Student: The target is CutA, an archaeal divalent-cation tolerance protein: MASIILSTVSKMEDAERIAEILVTERLAACVNIIGPISSVYRWKDKIEKRTELTLLIKTSRERSKSAMYRLTEIHPYEVPEAISLDTSDGSSKYLKWIEDSTVVR

The starting binder is an antibody Fv: VH: QVQLVESGGGVVQPGRSLRLSCAASGFDISDYRMHWIRQSPGKGLEWVAIIRAFGDGQYYADSVKGRFTISRDNSKNTLYLQMNSLRAEDTAVYYCAKHFTDRRGSVLVFAVWGQGTTVTVSS VL: DIQMTQSPSTLSTSVGDRVTITCRASQSISSFLAWYQQKPGKAPKLLIYKASNLQSGVPSRFSGSGSGTEFTLTISSLQPDDFATYYCQQYYSRYTFGQGTKLEIK

The two are predicted to dock like this:
């Protein structure tokens, strides 16, 4: 079974760096970089709007905590988004590929 | 003005413990991740530990993991490094450091350093 | 771990010289590289970040270049205040410093 971790960064170079680290270290099978997105949020009583990039980090359930730990270690934001969602179902070959790609060696 | 001042260094025997302090002024330590970095003649500059802003995220270099604990007291605006089971190779000048972020994202470099405090581990 | 190797280890030079120091990474670090200056008994001082961006207050005679695995720090005309040890540091994945390059007066 798999987990999807959601995160957000402001710059493509940080998105690419995070993606490469997580995949190379077998903490993720794949990272999709999505954007640009518009983020609207309240920060210190002000509504802010920023252009950002979303990371969709596809990993196994077994590696999800380690992936989140590493993500928050290397994340450029002081308060990084790192939210994990477990999958309820998926195509078996794709789920197998995620498992095989995230095996500790 | 932004300042970091380390204290608590000294000479200790191997296997003993020491607690370092880093007093911050000119900014609120709770808003920033904070670091310990050490410098020794043998290994030069070596990153030791980080504690994240607002939370319980702590990360350590492999050489100190399990022996050192980074912490902070936000009410005193002070960062700490508890060093247990000290070894001769822990002998170094210990710095605390703060990085900065630009307006478009983080730049994870050490922009503000303290003056350092010296730890000597010898029998 | 990403290893950072500087060359030369020591450089004897004179006021007014153009100085080039190199730093090599064991793997690509994109442009996630910083340069520091350190004088005896003092903490390191940040000079350059993102390989080429000059930190506020650093003289314009300092410049940096490179990306990937090979980086240079250049001092266009050495001043007496520039005799120090220089360190590169990657921040692509955690933090690793080069061993330093000491600039000495000839």
């Amino acid at each position: 079974m798999a987990s999807i971790i959601l995160s957000t960064v402001s710059k493509m170079e940080d998105a690419e760096r995070i993606a490469e680290i997580l995949v190379t270290e077998r903490l993720a099978a794949c990272v999709n970089i999505i954007g640009p997105i518009s983020s609207v949020y309240r920060w210190k009583d002000k509504i802010e709007k920023r252009t950002e990039l979303t990371l969709l980090i596809k990993t196994s359930r077994e590696r999800s905590k380690s992936a989140m730990y590493r993500l928050t270690e290397i994340h450029p934001y002081e308060v990084p988004e790192a939210i994990s969602l477990d999958t309820s179902d998926g195509s078996s070959k794709y789920l197998k590929w995620i498992e095989d790609s995230t095996v500790v060696r | 003005q932004v300042q970091l001042v380390e204290s608590g260094g000294g000479v200790v025997q191997p296997g003993r413990s020491l607690r370092l302090s880093c007093a911050a002024s000119g900014f609120d330590i709770s808003d920033y991740r904070m670091h310990w970095i050490r410098q020794s003649p043998g290994k030069g500059l070596e990153w030791v530990a980080i504690i994240r802003a607002f939370g319980d995220g702590q990360y350590y270099a492999d050489s100190v993991k399990g022996r050192f604990t980074i912490s902070r007291d936000n009410s005193k605006n002070t960062l700490y490094l508890q060093m247990n089971s000290l070894r001769a190779e822990d002998t170094a000048v210990y710095y605390c450091a703060k990085h900065f972020t630009d307006r478009r994202g983080s730049v994870l470099v050490f922009a503000v350093w303290g003056q350092g405090t010296t730890v000597t581990v010898s029998s | 771990d990403i290893q950072m190797t500087q060359s030369p280890s020591t450089l004897s030079t004179s006021v007014g010289d153009r100085v080039t120091i190199t730093c090599r990474a064991s793997q690509s670090i994109s442009s996630f590289l910083a340069w520091y200056q350190q004088k005896p008994g003092k903490a390191p001082k940040l000079l350059i970040y993102k390989a080429s961006n000059l930190q506020s207050g650093v003289p314009s005679r300092f410049s940096g270049s490179g990306s990937g695995t090979e980086f240079t720090l250049t001092i266009s005309s050495l001043q007496p205040d520039d005799f120090a040890t220089y360190y590169c540091q990657q921040y692509y994945s955690r933090y690793t410093f080069g061993q330093g390059t000491k600039l000495e007066i000839k």

Where do they meet?

Tutor: The light chain (LC) faces the target helix carrying Glu13, Arg17, Glu20 and Ile21. The heavy chain (HC) covers the target loop from His75 to Glu78, and both chains reach the helix bearing Tyr69, Arg70 and Glu73. Binder residues carry HC or LC here, and unprefixed ones belong to the target. Numbering is sequential along each chain, not by an antibody scheme. Every structure and effect on binding is computed rather than measured.

Student: What does LC Phe32Tyr, in CDR-L1, do?

Tutor: It is predicted to improve binding. The phenylalanine rests against Glu13 and Arg17. Tyrosine still lies against Arg17 and adds hydrogen bonds to the Asp14 side chain and the backbone of Glu13 and Asp14. A hydroxyl on the ring seems to suit this polar surface. The variant becomes the parent, the best design so far, on which further swaps are made.

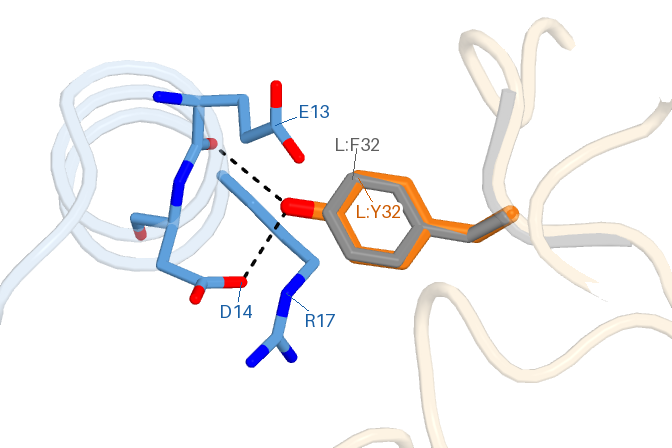
LC Phe32Tyr, with the old side chain gray, the new one orange, and target Glu13, Asp14 and Arg17 blue. Each close-up shows one of several predicted models, with close polar atoms joined by dashes; the text counts only contacts that most of the models share.

Student: And LC Tyr92Asp, in CDR-L3?

Tutor: It is predicted to destabilize the complex severely. The tyrosine lies against Arg17 and Ile21 and hydrogen-bonds to Glu20, while its backbone bonds to Arg17. The variant cannot be placed reliably, so its contacts are unknown, but losing the ring and bringing a negative charge near Glu20 are plausible costs.

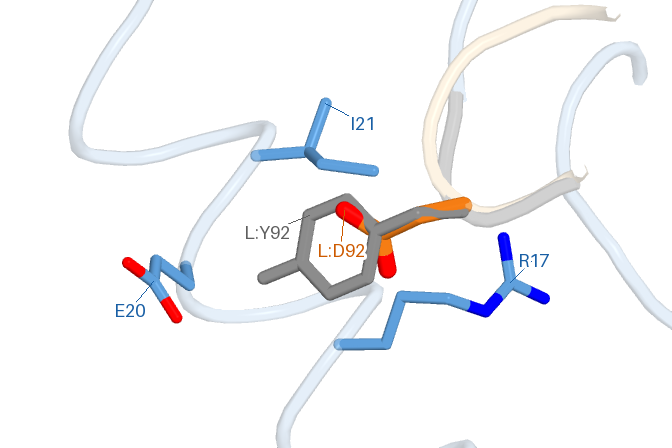
LC Tyr92Asp, overlaid on the parent's pose, with target Arg17, Glu20 and Ile21.

Student: What about its neighbour, with LC Ser93Ile?

Tutor: That is expected to reduce affinity. Serine hydrogen-bonds to Arg70, and isoleucine trades this for contact with Ile21. LC Arg94 also stops resting against Glu73. The nonpolar contact apparently does not repay the lost bond.

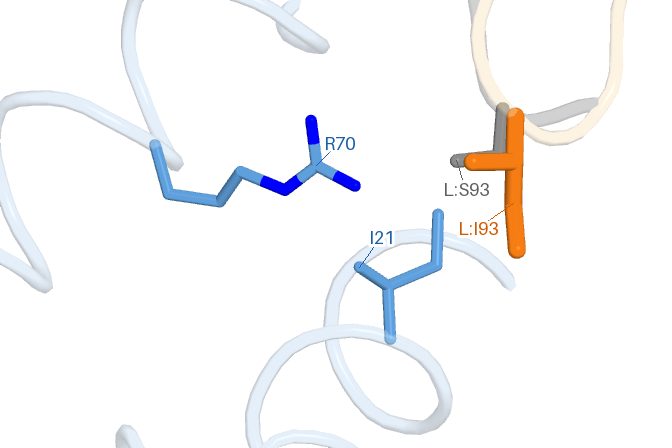
LC Ser93Ile with target Ile21 and Arg70.

Student: How do HC Asp31Glu, LC Lys50Arg and LC Tyr92Trp fare together?

Tutor: They are predicted to leave binding about unchanged, so the parent stays. Either acid at HC 31, in CDR-H1, only grazes Glu78. LC Arg50, in CDR-L2, keeps the salt bridge to Glu13 but sits near the positive Lys11. LC Trp92 retains the Arg17 and Ile21 contacts and leans on Glu20 instead of hydrogen-bonding to it. Another large aromatic thus looks tolerable, although the swaps could offset one another.

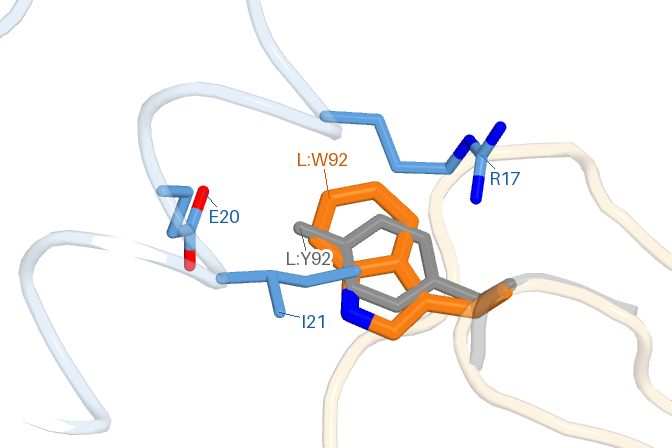
LC Tyr92Trp with target Arg17, Glu20 and Ile21.

Student: What of HC Arg33His, HC Tyr59Ser and HC Gly105Ile, one in each heavy-chain CDR?

Tutor: This variant is predicted to impair binding greatly. HC Arg33 forms a salt bridge with Glu78 and hydrogen-bonds to the backbone of His75, Pro76 and Tyr77, and histidine does neither. HC Ser59 bonds to Glu73 but gives up the tyrosine's bonds to Thr72 and the helix backbone. HC Ile105 gains contact with Tyr77, and HC Arg104 with Tyr41 and Trp43. The losses presumably outweigh the gains, but no single swap can be blamed.

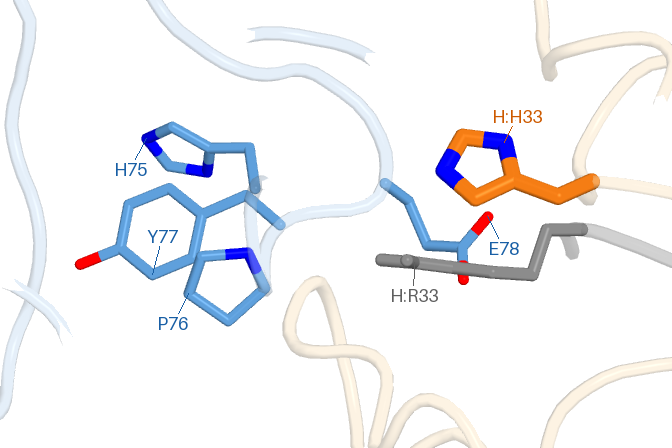
HC Arg33His with target His75, Pro76, Tyr77 and Glu78.

Student: And HC Arg104His, in CDR-H3, with LC Tyr32Thr and LC Tyr92His?

Tutor: They are expected to reduce affinity sharply. In the parent, the HC Arg104 backbone bonds to Ser10, and both LC tyrosines hold the helix around Arg17. No dependable arrangement emerges for the variant. Replacing both tyrosines may loosen that hold, but the individual effects cannot be separated.

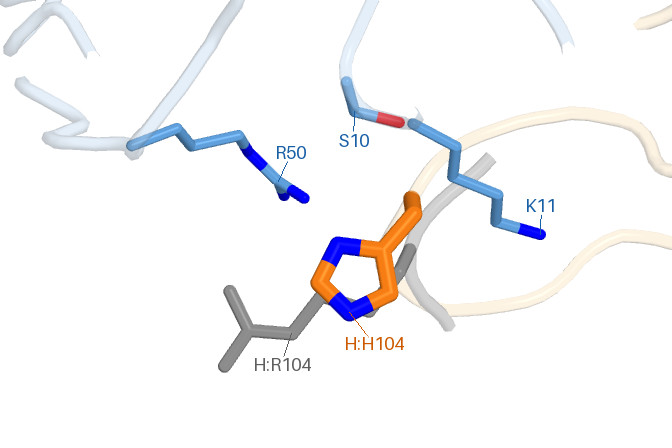
HC Arg104His with target Ser10, Lys11 and Arg50.

Student: What happens with LC Tyr92Lys?

Tutor: It is predicted to destabilize the complex greatly. Lysine keeps the Arg17 contacts and forms a salt bridge with Glu20, but no longer touches Ile21. A charge pair on a flexible chain seems a poor substitute for a broad ring.

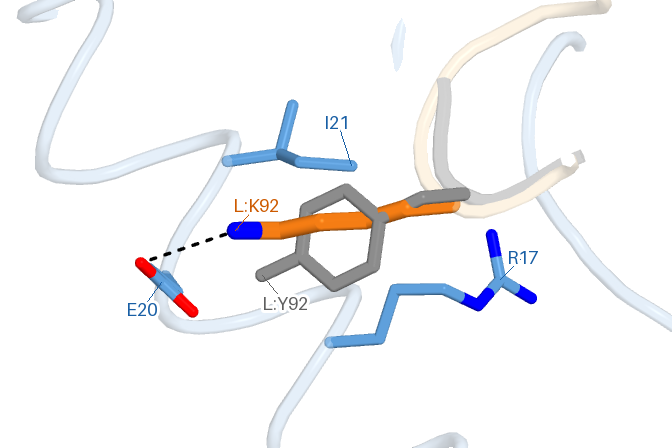
LC Tyr92Lys with target Arg17, Glu20 and Ile21.

Student: And with LC Tyr92Arg?

Tutor: This is predicted to impair binding, though less than lysine. Arginine likewise pairs with Glu20, stays against Arg17 and loses Ile21, while LC Tyr32 gains a hydrogen bond to Arg17. That bond, or the flat guanidinium group partly imitating a ring, may soften the loss.

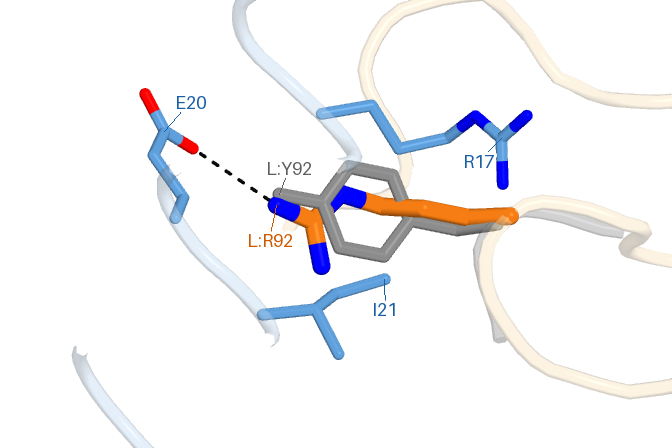
LC Tyr92Arg with target Arg17, Glu20 and Ile21.

Student: How does LC Arg94Lys, also in CDR-L3, compare with the parent?

Tutor: It is expected to reduce affinity. Lysine keeps the salt bridge to Glu73 and avoids arginine's close approach to the positive Arg70, so the local contacts do not explain the result. The cost may lie nearby: HC Arg52 loses contact with Thr72, and HC Gln58 and HC Tyr59 lose hydrogen bonds to Tyr69.

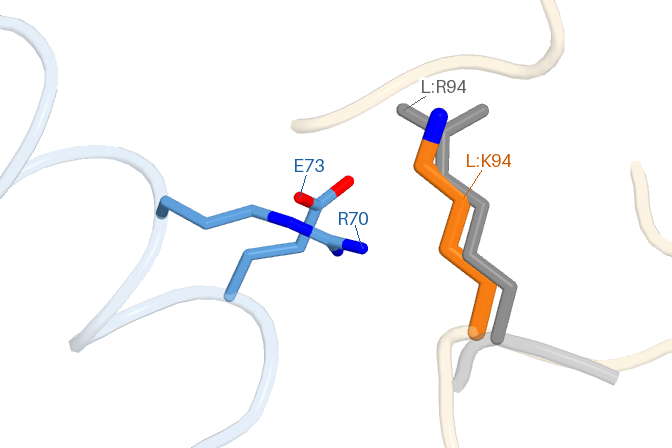
LC Arg94Lys with target Arg70 and Glu73.

Student: What about HC Arg33Ala, HC Arg104Val and LC Tyr92Lys?

Tutor: Together they are predicted to destabilize the complex severely. The modelled placement is too uncertain to read contacts from. Alanine cannot reproduce the salt bridge from HC Arg33 to Glu78, and LC Tyr92Lys is already costly alone, so both may contribute. The share of HC Arg104Val is unknown.

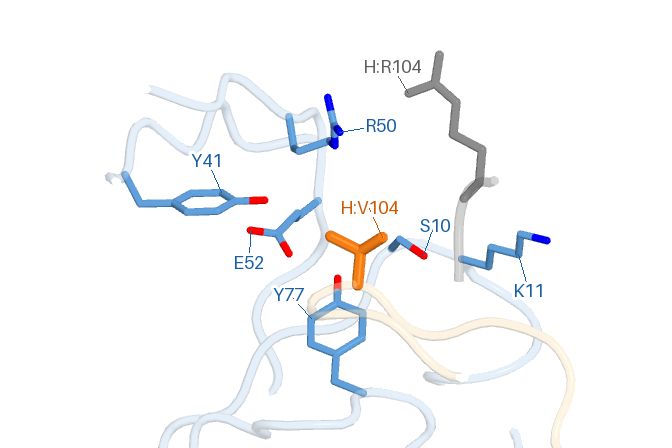
HC Arg104Val, overlaid on the parent's pose, with target Ser10, Lys11, Tyr41, Arg50, Glu52 and Tyr77.

Student: And HC Arg33Ser, HC Thr101Val and LC Arg94Lys?

Tutor: This set is predicted to impair binding. HC Ser33 hydrogen-bonds to Glu78 but lacks the salt bridge and the bonds to the backbone from His75 to Tyr77. HC 101, in CDR-H3, merely brushes Glu78 before and after, and LC Lys94 still pairs with Glu73. Since LC Arg94Lys is unfavorable alone, the decline cannot be pinned on the serine.

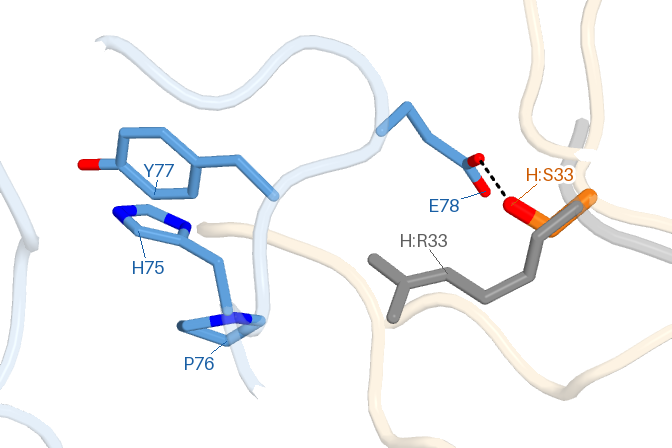
HC Arg33Ser with target His75, Pro76, Tyr77 and Glu78.

Student: What does LC Ser93Asn do?

Tutor: It is expected to enhance affinity, and this variant becomes the parent. Asparagine keeps serine's hydrogen bond to Arg70 and also reaches Ile21, which isoleucine touches only at the expense of that bond. A somewhat longer polar side chain seems able to serve both. Elsewhere, HC Thr101 gains a hydrogen bond to Glu78 and LC Ser30 to Glu13, although LC Arg94 loses its packing against Glu73.

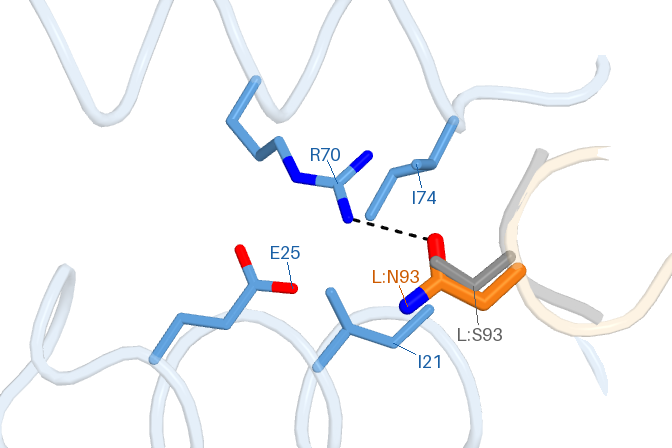
LC Ser93Asn with target Ile21, Glu25, Arg70 and Ile74.

Student: How about HC Ala53Pro and HC Phe54Asp, in CDR-H2, with HC Gly105Val in CDR-H3?

Tutor: They are predicted to stabilize the complex, and all three pass into the new parent. HC Val105 settles against Tyr77, which glycine hardly reaches. HC Pro53, like alanine, only skims Glu78, and HC Asp54 gives up phenylalanine's contact with Val79 without finding a lasting partner. HC Arg103 gains a salt bridge to Glu48, albeit near the positive Arg50, and HC Arg104 bonds to Tyr41, while some hydrogen bonds to Tyr77 and Glu78 disappear. A better-seated CDR-H3 is a plausible reason, but no swap is isolated.

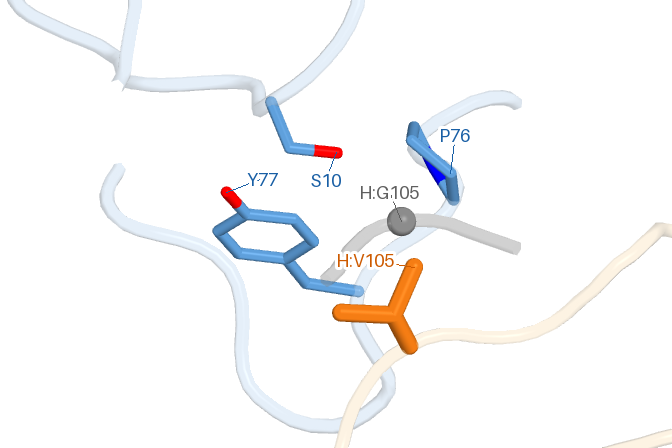
HC Gly105Val with target Ser10, Pro76 and Tyr77.

Student: What does HC Arg33Asn do to this parent?

Tutor: It is expected to reduce affinity greatly. Asparagine touches and hydrogen-bonds to Glu78, but the salt bridge and the bonds to the His75 and Pro76 backbone are gone. This suggests that the loop needs arginine's charge and reach, which let it engage a carboxylate and backbone carbonyls at once.

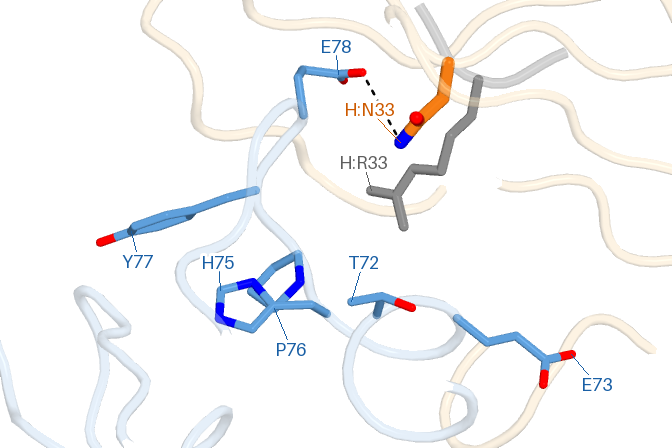
HC Arg33Asn with target Thr72, Glu73 and His75 through Glu78.

Student: And HC Arg33Tyr?

Tutor: It is predicted to impair binding severely. Tyrosine bonds to the Tyr77 backbone but loses arginine's contacts with His75, Pro76 and Glu78. The hydrogen bonds from HC Arg104 to Tyr41 and HC Ser106 to Glu78 also vanish. Bulk apparently cannot stand in for the charged group.

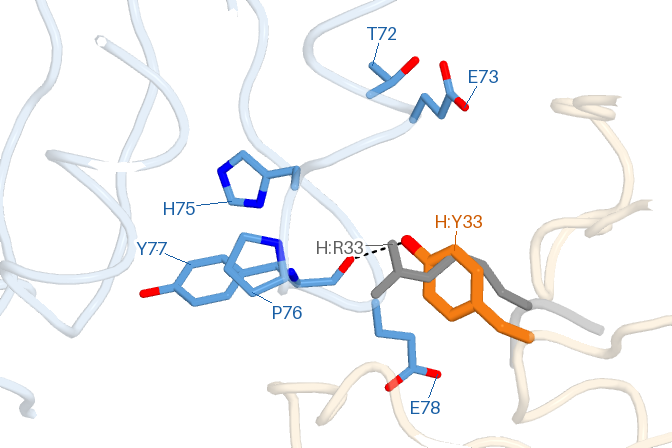
HC Arg33Tyr with target Thr72, Glu73 and His75 through Glu78.

Student: What about HC Ser106Val, in CDR-H3?

Tutor: That swap is predicted to destabilize the complex. The backbone-to-backbone bond with Pro76 survives, but serine's hydrogen bond to Glu78 gives way to packing against Pro76 and Glu78. HC Arg33 also shifts a bond from the backbone of Pro76 to that of Tyr77. The Glu78 carboxylate probably prefers a hydroxyl neighbour to methyl groups.

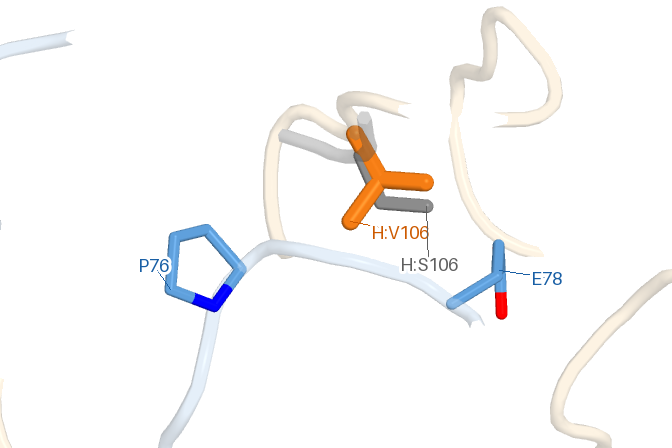
HC Ser106Val with target Pro76 and Glu78.

Student: And HC Tyr59Arg, in CDR-H2?

Tutor: It is expected to reduce affinity. Both residues lie against Tyr69 and Glu73, but arginine loses the hydrogen bonds to Thr72 and the Tyr69 backbone. It gains a salt bridge with Glu73 while approaching Arg70, so repulsion and the lost bonds probably outweigh the new pairing.

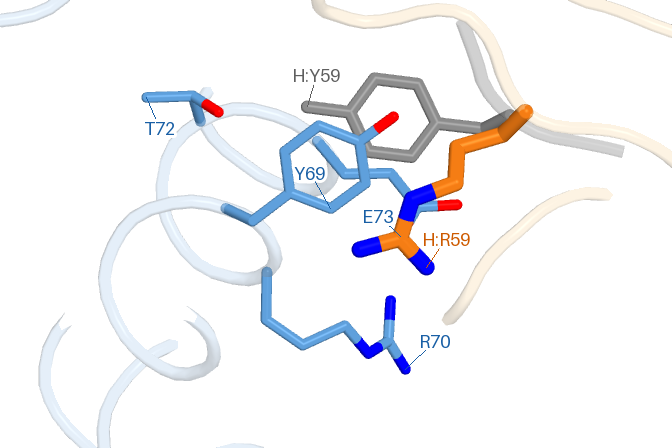
HC Tyr59Arg with target Tyr69, Arg70, Thr72 and Glu73.

Student: Which design is best overall?

Tutor: The current parent, carrying LC Phe32Tyr, LC Ser93Asn, HC Ala53Pro, HC Phe54Asp and HC Gly105Val. Together these are predicted to improve binding greatly over the start, and the interface is modelled with confidence. Its sequence is: VH: QVQLVESGGGVVQPGRSLRLSCAASGFDISDYRMHWIRQSPGKGLEWVAIIRPDGDGQYYADSVKGRFTISRDNSKNTLYLQMNSLRAEDTAVYYCAKHFTDRRVSVLVFAVWGQGTTVTVSS VL: DIQMTQSPSTLSTSVGDRVTITCRASQSISSYLAWYQQKPGKAPKLLIYKASNLQSGVPSRFSGSGSGTEFTLTISSLQPDDFATYYCQQYYNRYTFGQGTKLEIK

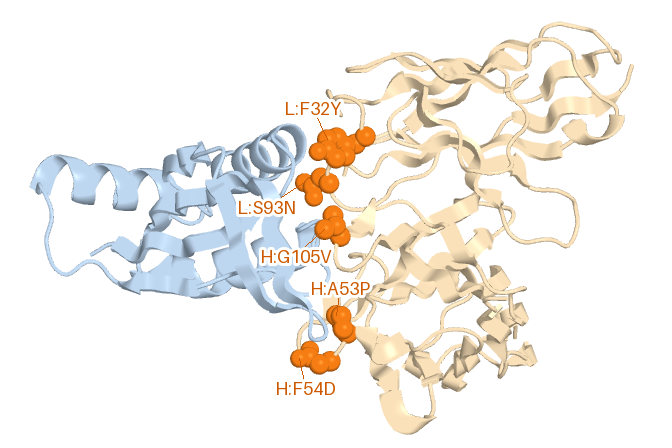
The whole final complex, with the target pale blue, the binder pale orange and the side chains that differ from the start as orange spheres.

Student: So what does this target want from a binder?

Tutor: At the loop from His75 to Glu78, the predictions favor arginine at HC 33, joining Glu78 to the loop backbone, and a small hydrogen-bonding residue at HC 106. Valine at HC 105 against Tyr77 is supported only as part of a combination. Beside it in the final model, HC Arg103 pairs with Glu48, and HC Arg104 pairs with Glu52 while lying against Tyr41, Trp43 and Tyr77.

On the helices, they favor side chains that both pack and hydrogen-bond: tyrosine at LC 32 for Asp14 and Arg17, tyrosine at HC 59 for Tyr69 and Thr72, and asparagine at LC 93 for Ile21, Glu25 and Arg70. LC 92 does best with a large aromatic spanning Arg17 and Ile21, tyrosine or possibly tryptophan, and LC 94 with arginine rather than lysine opposite Glu73.

They argue against replacing HC Arg33, putting a charge at LC 92, or trading the hydrogen bonds at LC 93 and HC 106 for nonpolar contact. A nearby glutamate is also weak grounds for giving up a tyrosine, since at both LC 92 and HC 59 the new salt bridge forms and predicted affinity still falls.